# Design review of a minibinder against ribosomal protein bL9

A phenylalanine stood out at this site, on a helix beside a patch of nonpolar strand residues. It belonged to the target, large ribosomal subunit protein bL9 from Desulfovibrionales.

Target sequence: MKVILRSDMDNLGRLGEEVNVRPGYARNYLVPKGLAMEATPANKNAFEQERRKLQEKMDAVRADAEQVAEKLENAVVELSVRVGENEKLYGSVTSGHIADALAEQGIVIDKKKIVLENPIRSLGEFDIDVKLHPDVQTTLKVVVKRHDREEQPKEQQEEE

The starting binder had 79 residues and met the target mainly through its first and third helices.

Starting sequence: GEEEENALFFSLIELAERMEELLEELEESEELEEEEIEEEYKEFAYEEFEEMRKYLPGYDPEYLFRLGMIVMDIVKEER

This is the structural model for those sequences.
Amino acid sequence: MKVILRSDMDNLGRLGEEVNVRPGYARNYLVPKGLAMEATPANKNAFEQERRKLQEKMDAVRADAEQVAEKLENAVVELSVRVGENEKLYGSVTSGHIADALAEQGIVIDKKKIVLENPIRSLGEFDIDVKLHPDVQTTLKVVVKRHDREEQPKEQQEEE
Amino acid sequence: GEEEENALFFSLIELAERMEELLEELEESEELEEEEIEEEYKEFAYEEFEEMRKYLPGYDPEYLFRLGMIVMDIVKEER
């Protein structure tokens, strides 16, 4: 009698494996205990249908993550911060600050998906990894620049 | 391999089925507050993740956890 295992069983097989067992063992122990199911064509078809349904839903979640990754590849997060002596920040730039800045650009992501082991404490350009999905990751450019006096920011002078 | 992927999907399908059962049980319990329901959900996730690790030792534990959370969210959103 063929059964599909619903758990790893030593000397019998692995989870999801189809194995041959004695009919009495299957009917009186494995199936009633929920350790296996009979490997009938109907049960196999049901399992394959459930696998396909789940696969399609997981693919949709991945596709959504890939679309966000594309937006992040084209995005730049600019953060103006106050600095003290030696260009050290009075605070730090955290993943929360980066997530908030992205939200202002219309890109909403969970800050936990931003891979930032240590808060940023210096000026410069940084390439920050973002793990949007177990199989989808990208790099976000983050620019931390000095917050200057409003009288003479170089960017505003060029606009004039 | 293919056998490892089959075991993964079997585990994820079982997780989805148990998640559906939990949600039905919680919805039939009219006495639970939203916070109590969220706590039951978290306890379920912890227990299911520990079981998945036993059956899937060839996978990175963080990968399994994140993938399992995606499946649980799929089930939760479809109700």

All structures and binding changes here came from computational predictions for each variant, and none was measured. Every mutation was in the binder, and each mutant was compared with its parent, the best design up to that point.

## Helix 3 and the target loop around Pro134

The first mutant combined I70T and E78D. Ile70 had rested against target Val61, His133 and Pro134, and Glu78 had formed a salt bridge with target Lys57. The pair was predicted to disfavor complex formation and was dropped. Asp78 kept the bridge but lost its packing, while Thr70 only grazed its neighbors, so reduced nonpolar contact may have mattered in this parent.

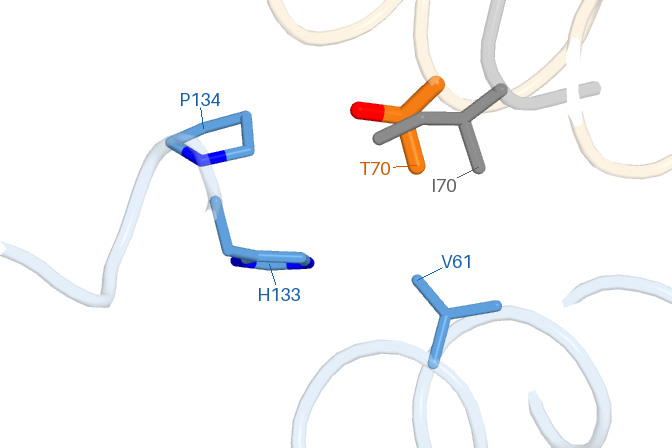
I70T near target Val61, His133 and Pro134, with the old side chain gray, the new one orange and target residues blue. In every panel, a dashed line is a polar contact in that particular model; some don't hold up in repeat predictions, and the text doesn't count them.

Y63W and R66L changed two polar contacts. Tyr63 had hydrogen-bonded to target Asp135, and Arg66 to the backbone of target His133, close to the like charge of target Lys131. The predicted outcome was a large loss of binding. No reliable complex emerged, suggesting that any relief of repulsion did not make up for disturbing those bonds.

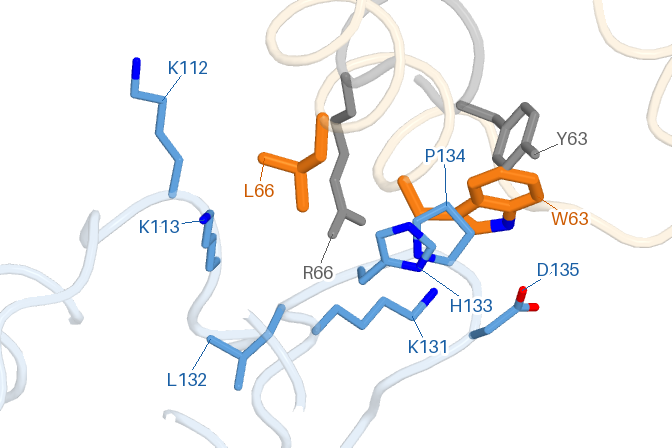
Y63W and R66L near target Lys131, His133, Pro134 and Asp135.

I70T returned with I74V, shortening the isoleucines that had covered target Val61, His133 and Pro134, and target Lys57, Met58 and Val61, respectively. The modelled complex bound far less tightly than the parent. Its arrangement was uncertain, but trimming adjacent helical turns may have left too little nonpolar surface.

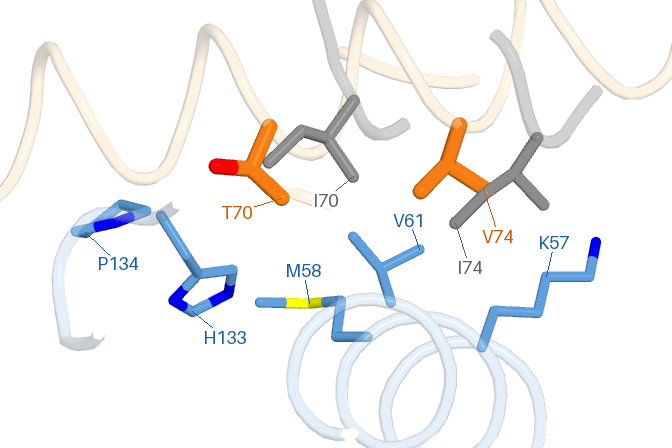
I70T and I74V near target Lys57, Met58, Val61, His133 and Pro134.

## The nonpolar faces of helices 1 and 3

F9R was paired with E78P. Phe9 had lain along target Arg51, Leu54, Gln55 and Met58, while Glu78 had paired with target Lys57. This binder was predicted to fall far short of the parent and could not be placed reliably. Arginine may have been repelled by target Arg51, and proline would remove a salt bridge and could distort the helix end.

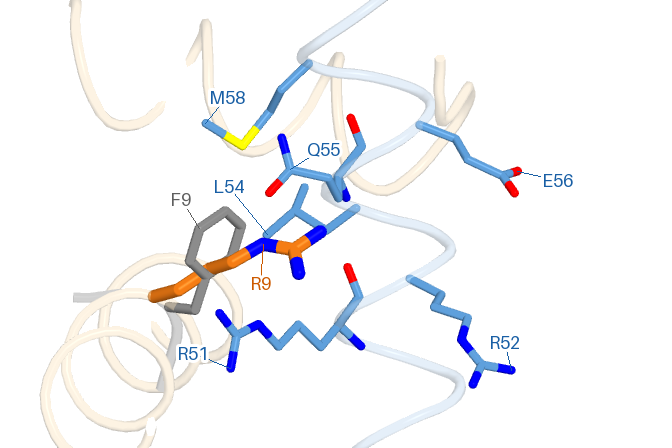
F9R, laid onto the parent's pose, near target Arg51, Leu54, Gln55 and Met58.

F10Y, Y63H and R66K came together. Phe10 had nestled among target Ile4, Gly16, Met37 and Phe47, while Tyr63 and Arg66 had flanked target Pro134. The combination was expected to strongly disfavor complex formation, and its geometry stayed unresolved. Burying a hydroxyl at binder position 10 was one plausible cost, and disturbing the hydrogen bonds of helix 3 was another.

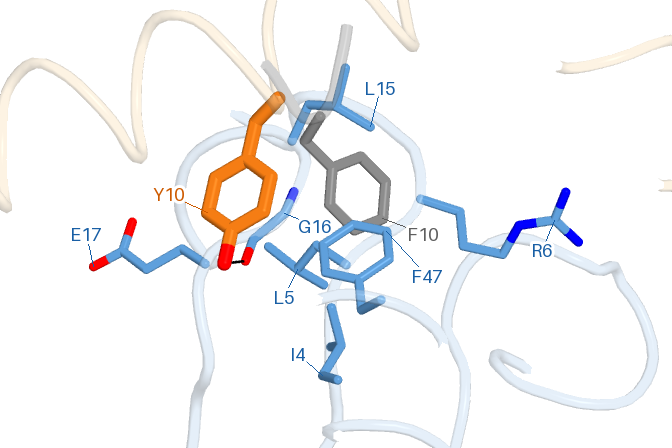
F10Y near target Ile4, Leu15, Gly16 and Phe47.

S11D and L67K placed charges where Ser11 had brushed target Leu15 and Leu67 had leaned on target Met58. The computed outcome was a large loss of binding, with no dependable structure. Either charge might have been costly to strip of water beside a nonpolar side chain.

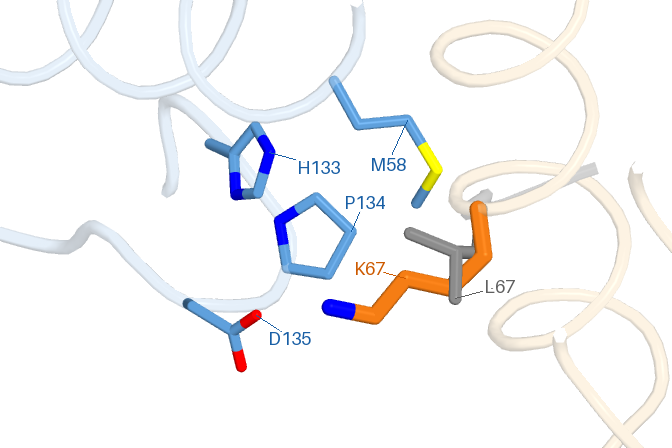
L67K, laid onto the parent's pose, near target Met58, His133, Pro134 and Asp135.

F10L, E14D and V71A shrank three side chains. Phe10 had occupied the patch around target Ile4, Glu14 had bridged to target Arg6, and Val71 had touched target Leu54. The complex was predicted to bind far less tightly than the parent. No trustworthy contacts were available, though losing hydrophobic bulk on two helices was a plausible cause. The starting design remained the parent.

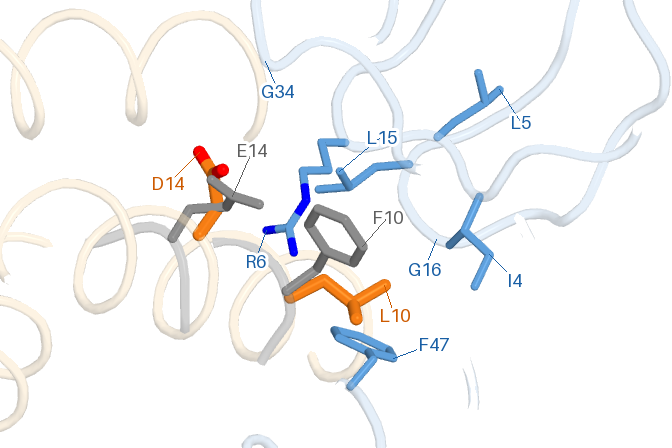
F10L and E14D near target Ile4, Arg6, Leu15 and Phe47.

## The surface between target Met58 and His133

The next mutant carried E31D, D73M and I74V. Neither Glu31, in a loop, nor Asp73 had made steady target contact, while Ile74 had met target Lys57, Met58 and Val61. This binder was predicted to outbind the parent, and all three mutations were kept.

Met73 reached target Val61 and His133, Val74 retained the same partners, and binder Met69 gained target Pro134, although the salt bridge to target Arg6 lapsed. Replacing an acid with a flexible nonpolar chain probably extended the interface, but its contribution was not isolated.

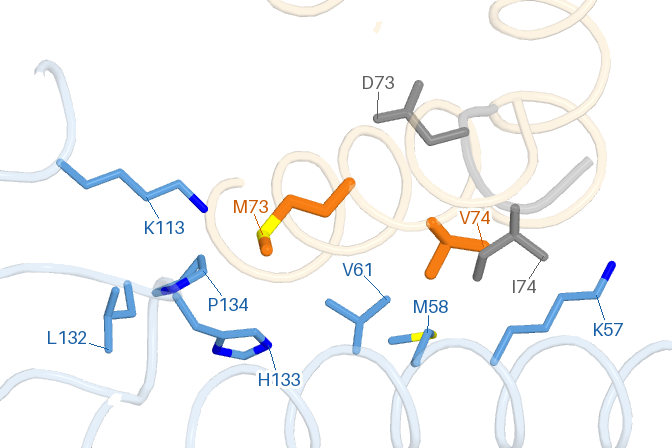
I74V and D73M near target Lys57, Met58, Val61 and His133.

E14D and I70T were then made. In the new parent, Glu14 had no steady target partner, and Ile70 touched target Met58, His133 and Pro134. The pair was predicted to favor complex formation and was carried forward.

Asp14 restored the bridge to target Arg6, Thr70 stayed against target Met58, and binder Glu3 gained target Gly16. Both mutations had appeared in rejected mutants, so their surroundings seemed to matter. Perhaps Met73, now covering target Val61 and His133, made a large side chain at binder position 70 dispensable.

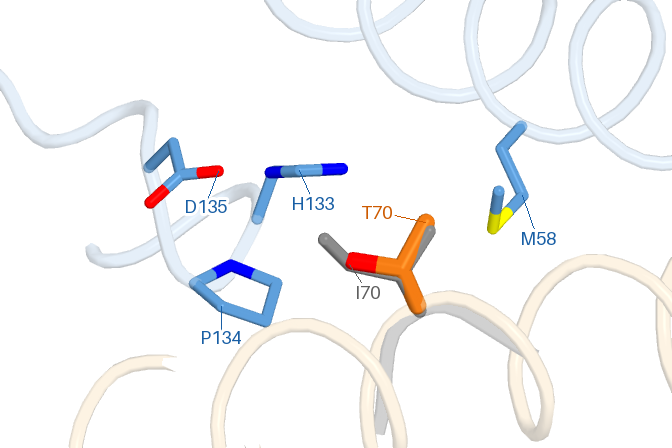
I70T near target Met58, His133, Pro134 and Asp135.

## Helix 1 from target Gly16 to Phe47

E3Q accompanied I13F. Glu3 had lain over target Gly16 and Glu17, and Ile13 against target Phe47 and Glu50. The predicted outcome was a gain in binding, and this mutant became the parent.

Phe13 kept both partners and added target Arg51 and Leu54, while binder Phe9 and Leu12 also gained contact with that leucine. Gln3 hydrogen-bonded to the backbone of target Leu15. The ring probably covered the target helix more fully, though the two mutations were not tested apart.

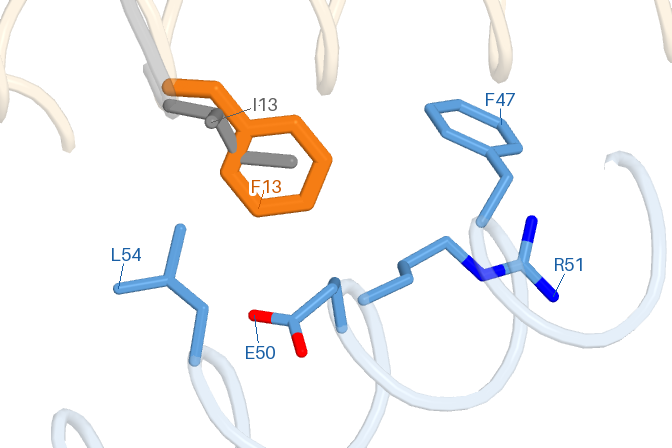
I13F near target Phe47, Glu50, Arg51 and Leu54.

Q3Y, N6Q and F9L altered successive helical turns. Gln3 and Asn6 had hydrogen-bonded to the target backbone at Leu15 and Gly16, and Phe9 had contacted target Phe47, Arg51 and Leu54. The modelled complex bound far less tightly than the parent and had no well-defined arrangement. Backbone bonds depend on precise reach, so the larger side chains may have fitted poorly, while leucine offered less surface than the ring.

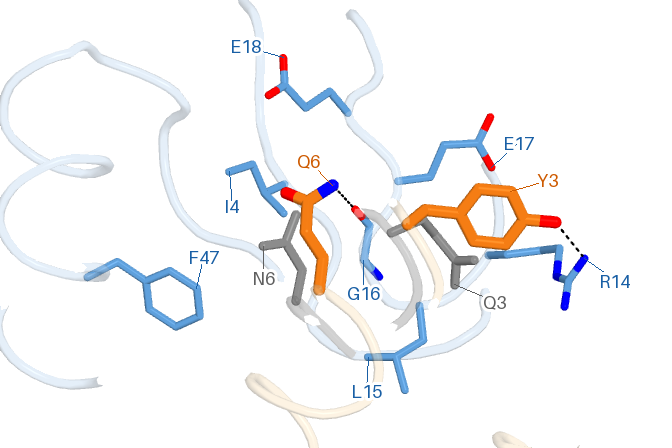
Q3Y and N6Q near target Ile4, Leu15, Gly16, Glu17 and Phe47.

## Binder position 67 and the rim of the interface

E35D and L67R changed two lightly engaged residues: Glu35 had no steady target contact, and Leu67 only skimmed target Met58. This binder was predicted to underperform the parent by a wide margin. Asp35 bridged to target Lys112, and Arg67 hydrogen-bonded to target Gln55 and lay against target Met58. However, binder Gln3 lost target Leu15 and Gly16, and binder Asn6 lost target Ile4, so the new contacts may have come at the expense of helix 1.

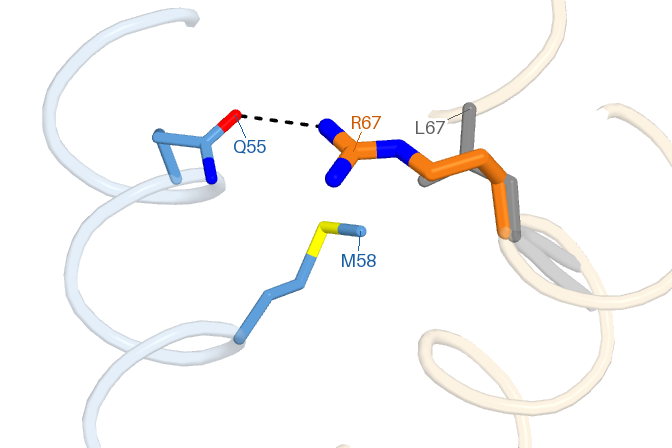
L67R near target Gln55 and Met58.

L67R, beside target Met58, was also tried with Y55Q, which replaced a ring that had rested on target Asp8. The pair was expected to strongly disfavor complex formation, and no credible placement resulted. Every mutant with a positive charge at binder position 67 had fared badly, hinting at a poor fit, although each carried a second mutation.

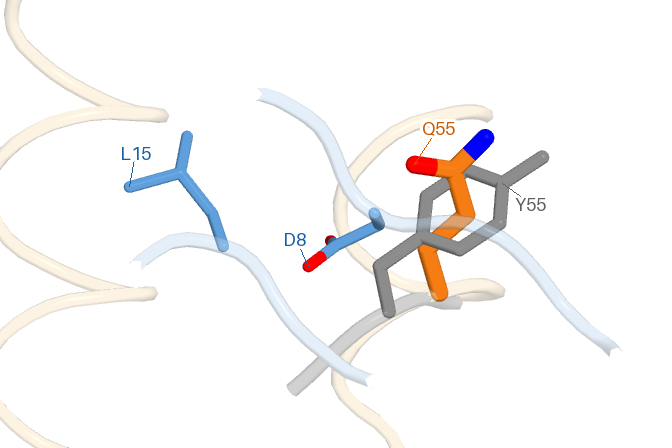
Y55Q near target Asp8 and Leu15.

Q3E and L67Q replaced the glutamine bonded to the backbone of target Leu15 and the leucine near target Met58. The computed outcome was no real change in binding, so the parent stayed. Glu3 touched only target Glu17, and Gln67 settled against target Met58. Unless opposing effects cancelled, the backbone bond was dispensable and a neutral polar residue was tolerated at binder position 67.

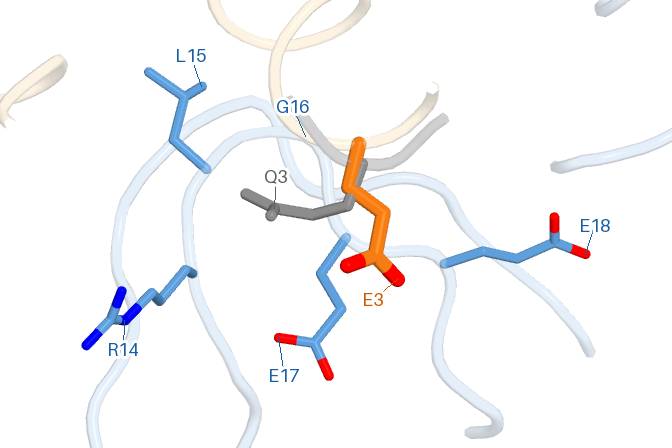
Q3E near target Leu15, Gly16 and Glu17.

## The patches around target Leu15 and Leu54

A7L, F10Y and E77I were combined. Ala7 had sat against target Leu15, Phe10 among target Ile4, Arg6, Leu15, Met37 and Phe47, and Glu77 just within reach of target Val61. The complex was predicted to bind far less tightly than the parent. Without a reliable structure, crowding by Leu7 and burial of the Tyr10 hydroxyl remained only possible explanations.

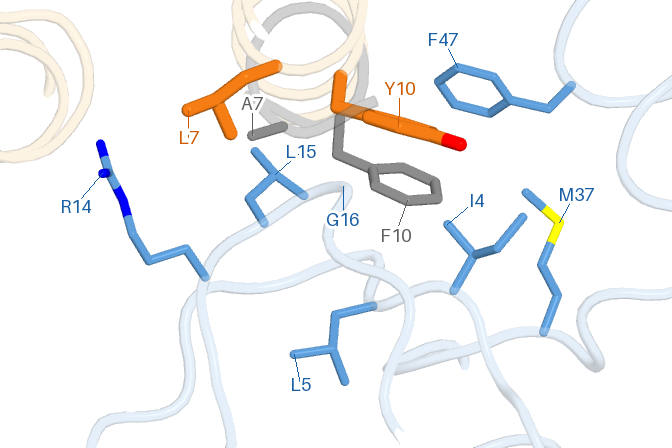
F10Y and A7L near target Ile4, Leu15, Met37 and Phe47.

Q3T, A7R and F10Q replaced three residues that had all contacted target Leu15. This binder was predicted to trail far behind the parent, and its position on the target was uncertain. Glutamine probably served the nonpolar patch poorly, and arginine may not have fitted where alanine had.

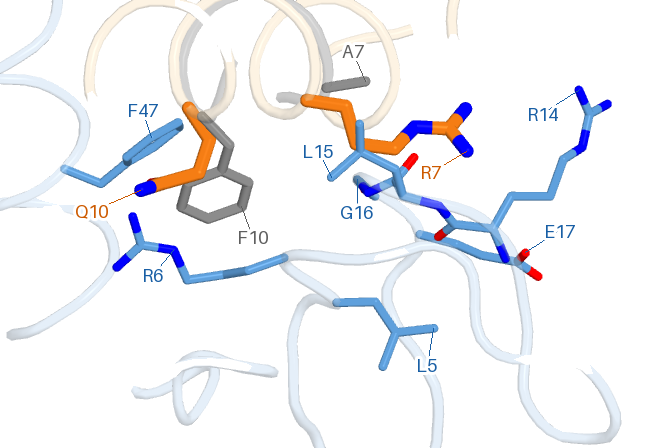
F10Q and A7R, laid onto the parent's pose, near target Arg6, Arg14, Leu15 and Phe47.

L12W and L67V changed the leucines that had pressed on target Leu54 and brushed target Met58, respectively. The pair was predicted to disfavor complex formation. Both new residues made the same contacts as before, but binder Phe9 and Val71 lost target Leu54, and binder Glu38 lost target Lys112. The bulky indole may have eased neighboring side chains away from the target.

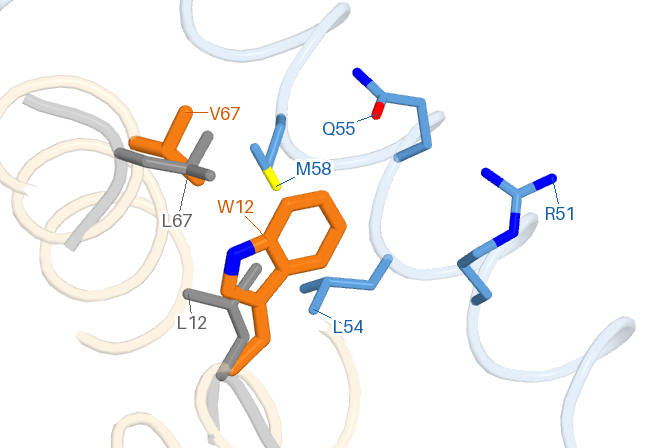
L12W and L67V near target Arg51, Leu54, Gln55 and Met58.

A7L, E38K and L67V altered residues that had touched target Leu15, Lys112 and, faintly, Met58. The predicted outcome was a large loss of binding, with no settled geometry. Crowding at binder position 7 was again plausible, as was repulsion between Lys38 and the target's lysines.

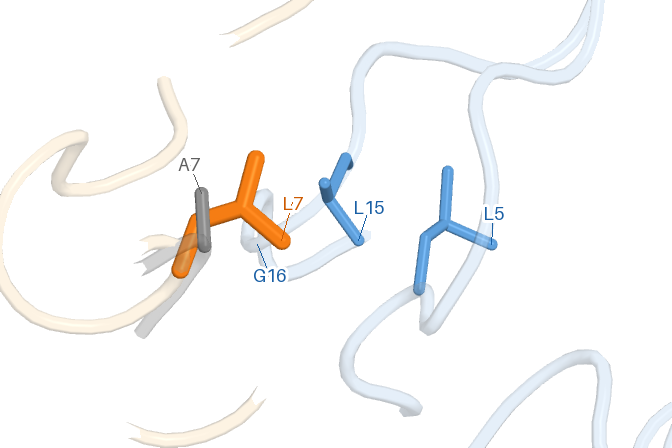
A7L, laid onto the parent's pose, near target Leu5, Leu15 and Gly16.

## The whole interface

The best design carried E3Q, I13F, E14D, E31D, I70T, D73M and I74V. It was predicted to bind far better than the starting design, and its interface was modelled with confidence.

Final sequence: GEQEENALFFSLFDLAERMEELLEELEESEDLEEEEIEEEYKEFAYEEFEEMRKYLPGYDPEYLFRLGMTVMMVVKEER

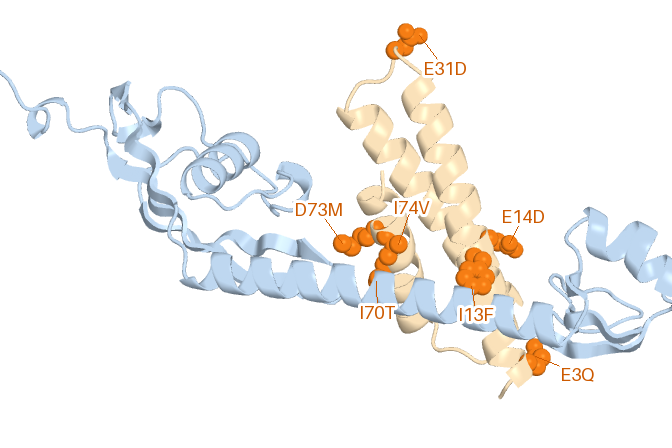
The final complex, with the target pale blue, the binder pale orange and side chains that differ from the start as orange spheres.

## What this target wants from a binder

The predictions favored an aromatic face on helix 1, with binder Phe9 and Phe13 against target Phe47, Arg51 and Leu54, and binder Phe10 by target Ile4 and Met37. Around that core, the best binder kept a small Ala7 against target Leu15, Asn6 bonded to the backbone of target Gly16, and Asp14 paired with target Arg6.

On helix 3, the favored combination placed nonpolar Met69, Val71, Met73 and Val74 across target Pro134, Leu54, His133 and Val61, respectively. Thr70 was accepted only in a binder that already had Met73. Complementary charges lined the rim, where binder Glu5, Glu34, Arg66 and Glu78 met target Arg51, Lys111, Asp135 and Lys57.

The predictions went against mutants that replaced binder Phe9 or Phe10, enlarged Ala7 or Leu12, or put a positive charge at position 38 or 67. Because mutations always came in groups, these were trends rather than isolated effects. Extra polar contacts at the rim were not enough when helix 1 lost contacts of its own, and the predictions favored designs that kept both helices seated together.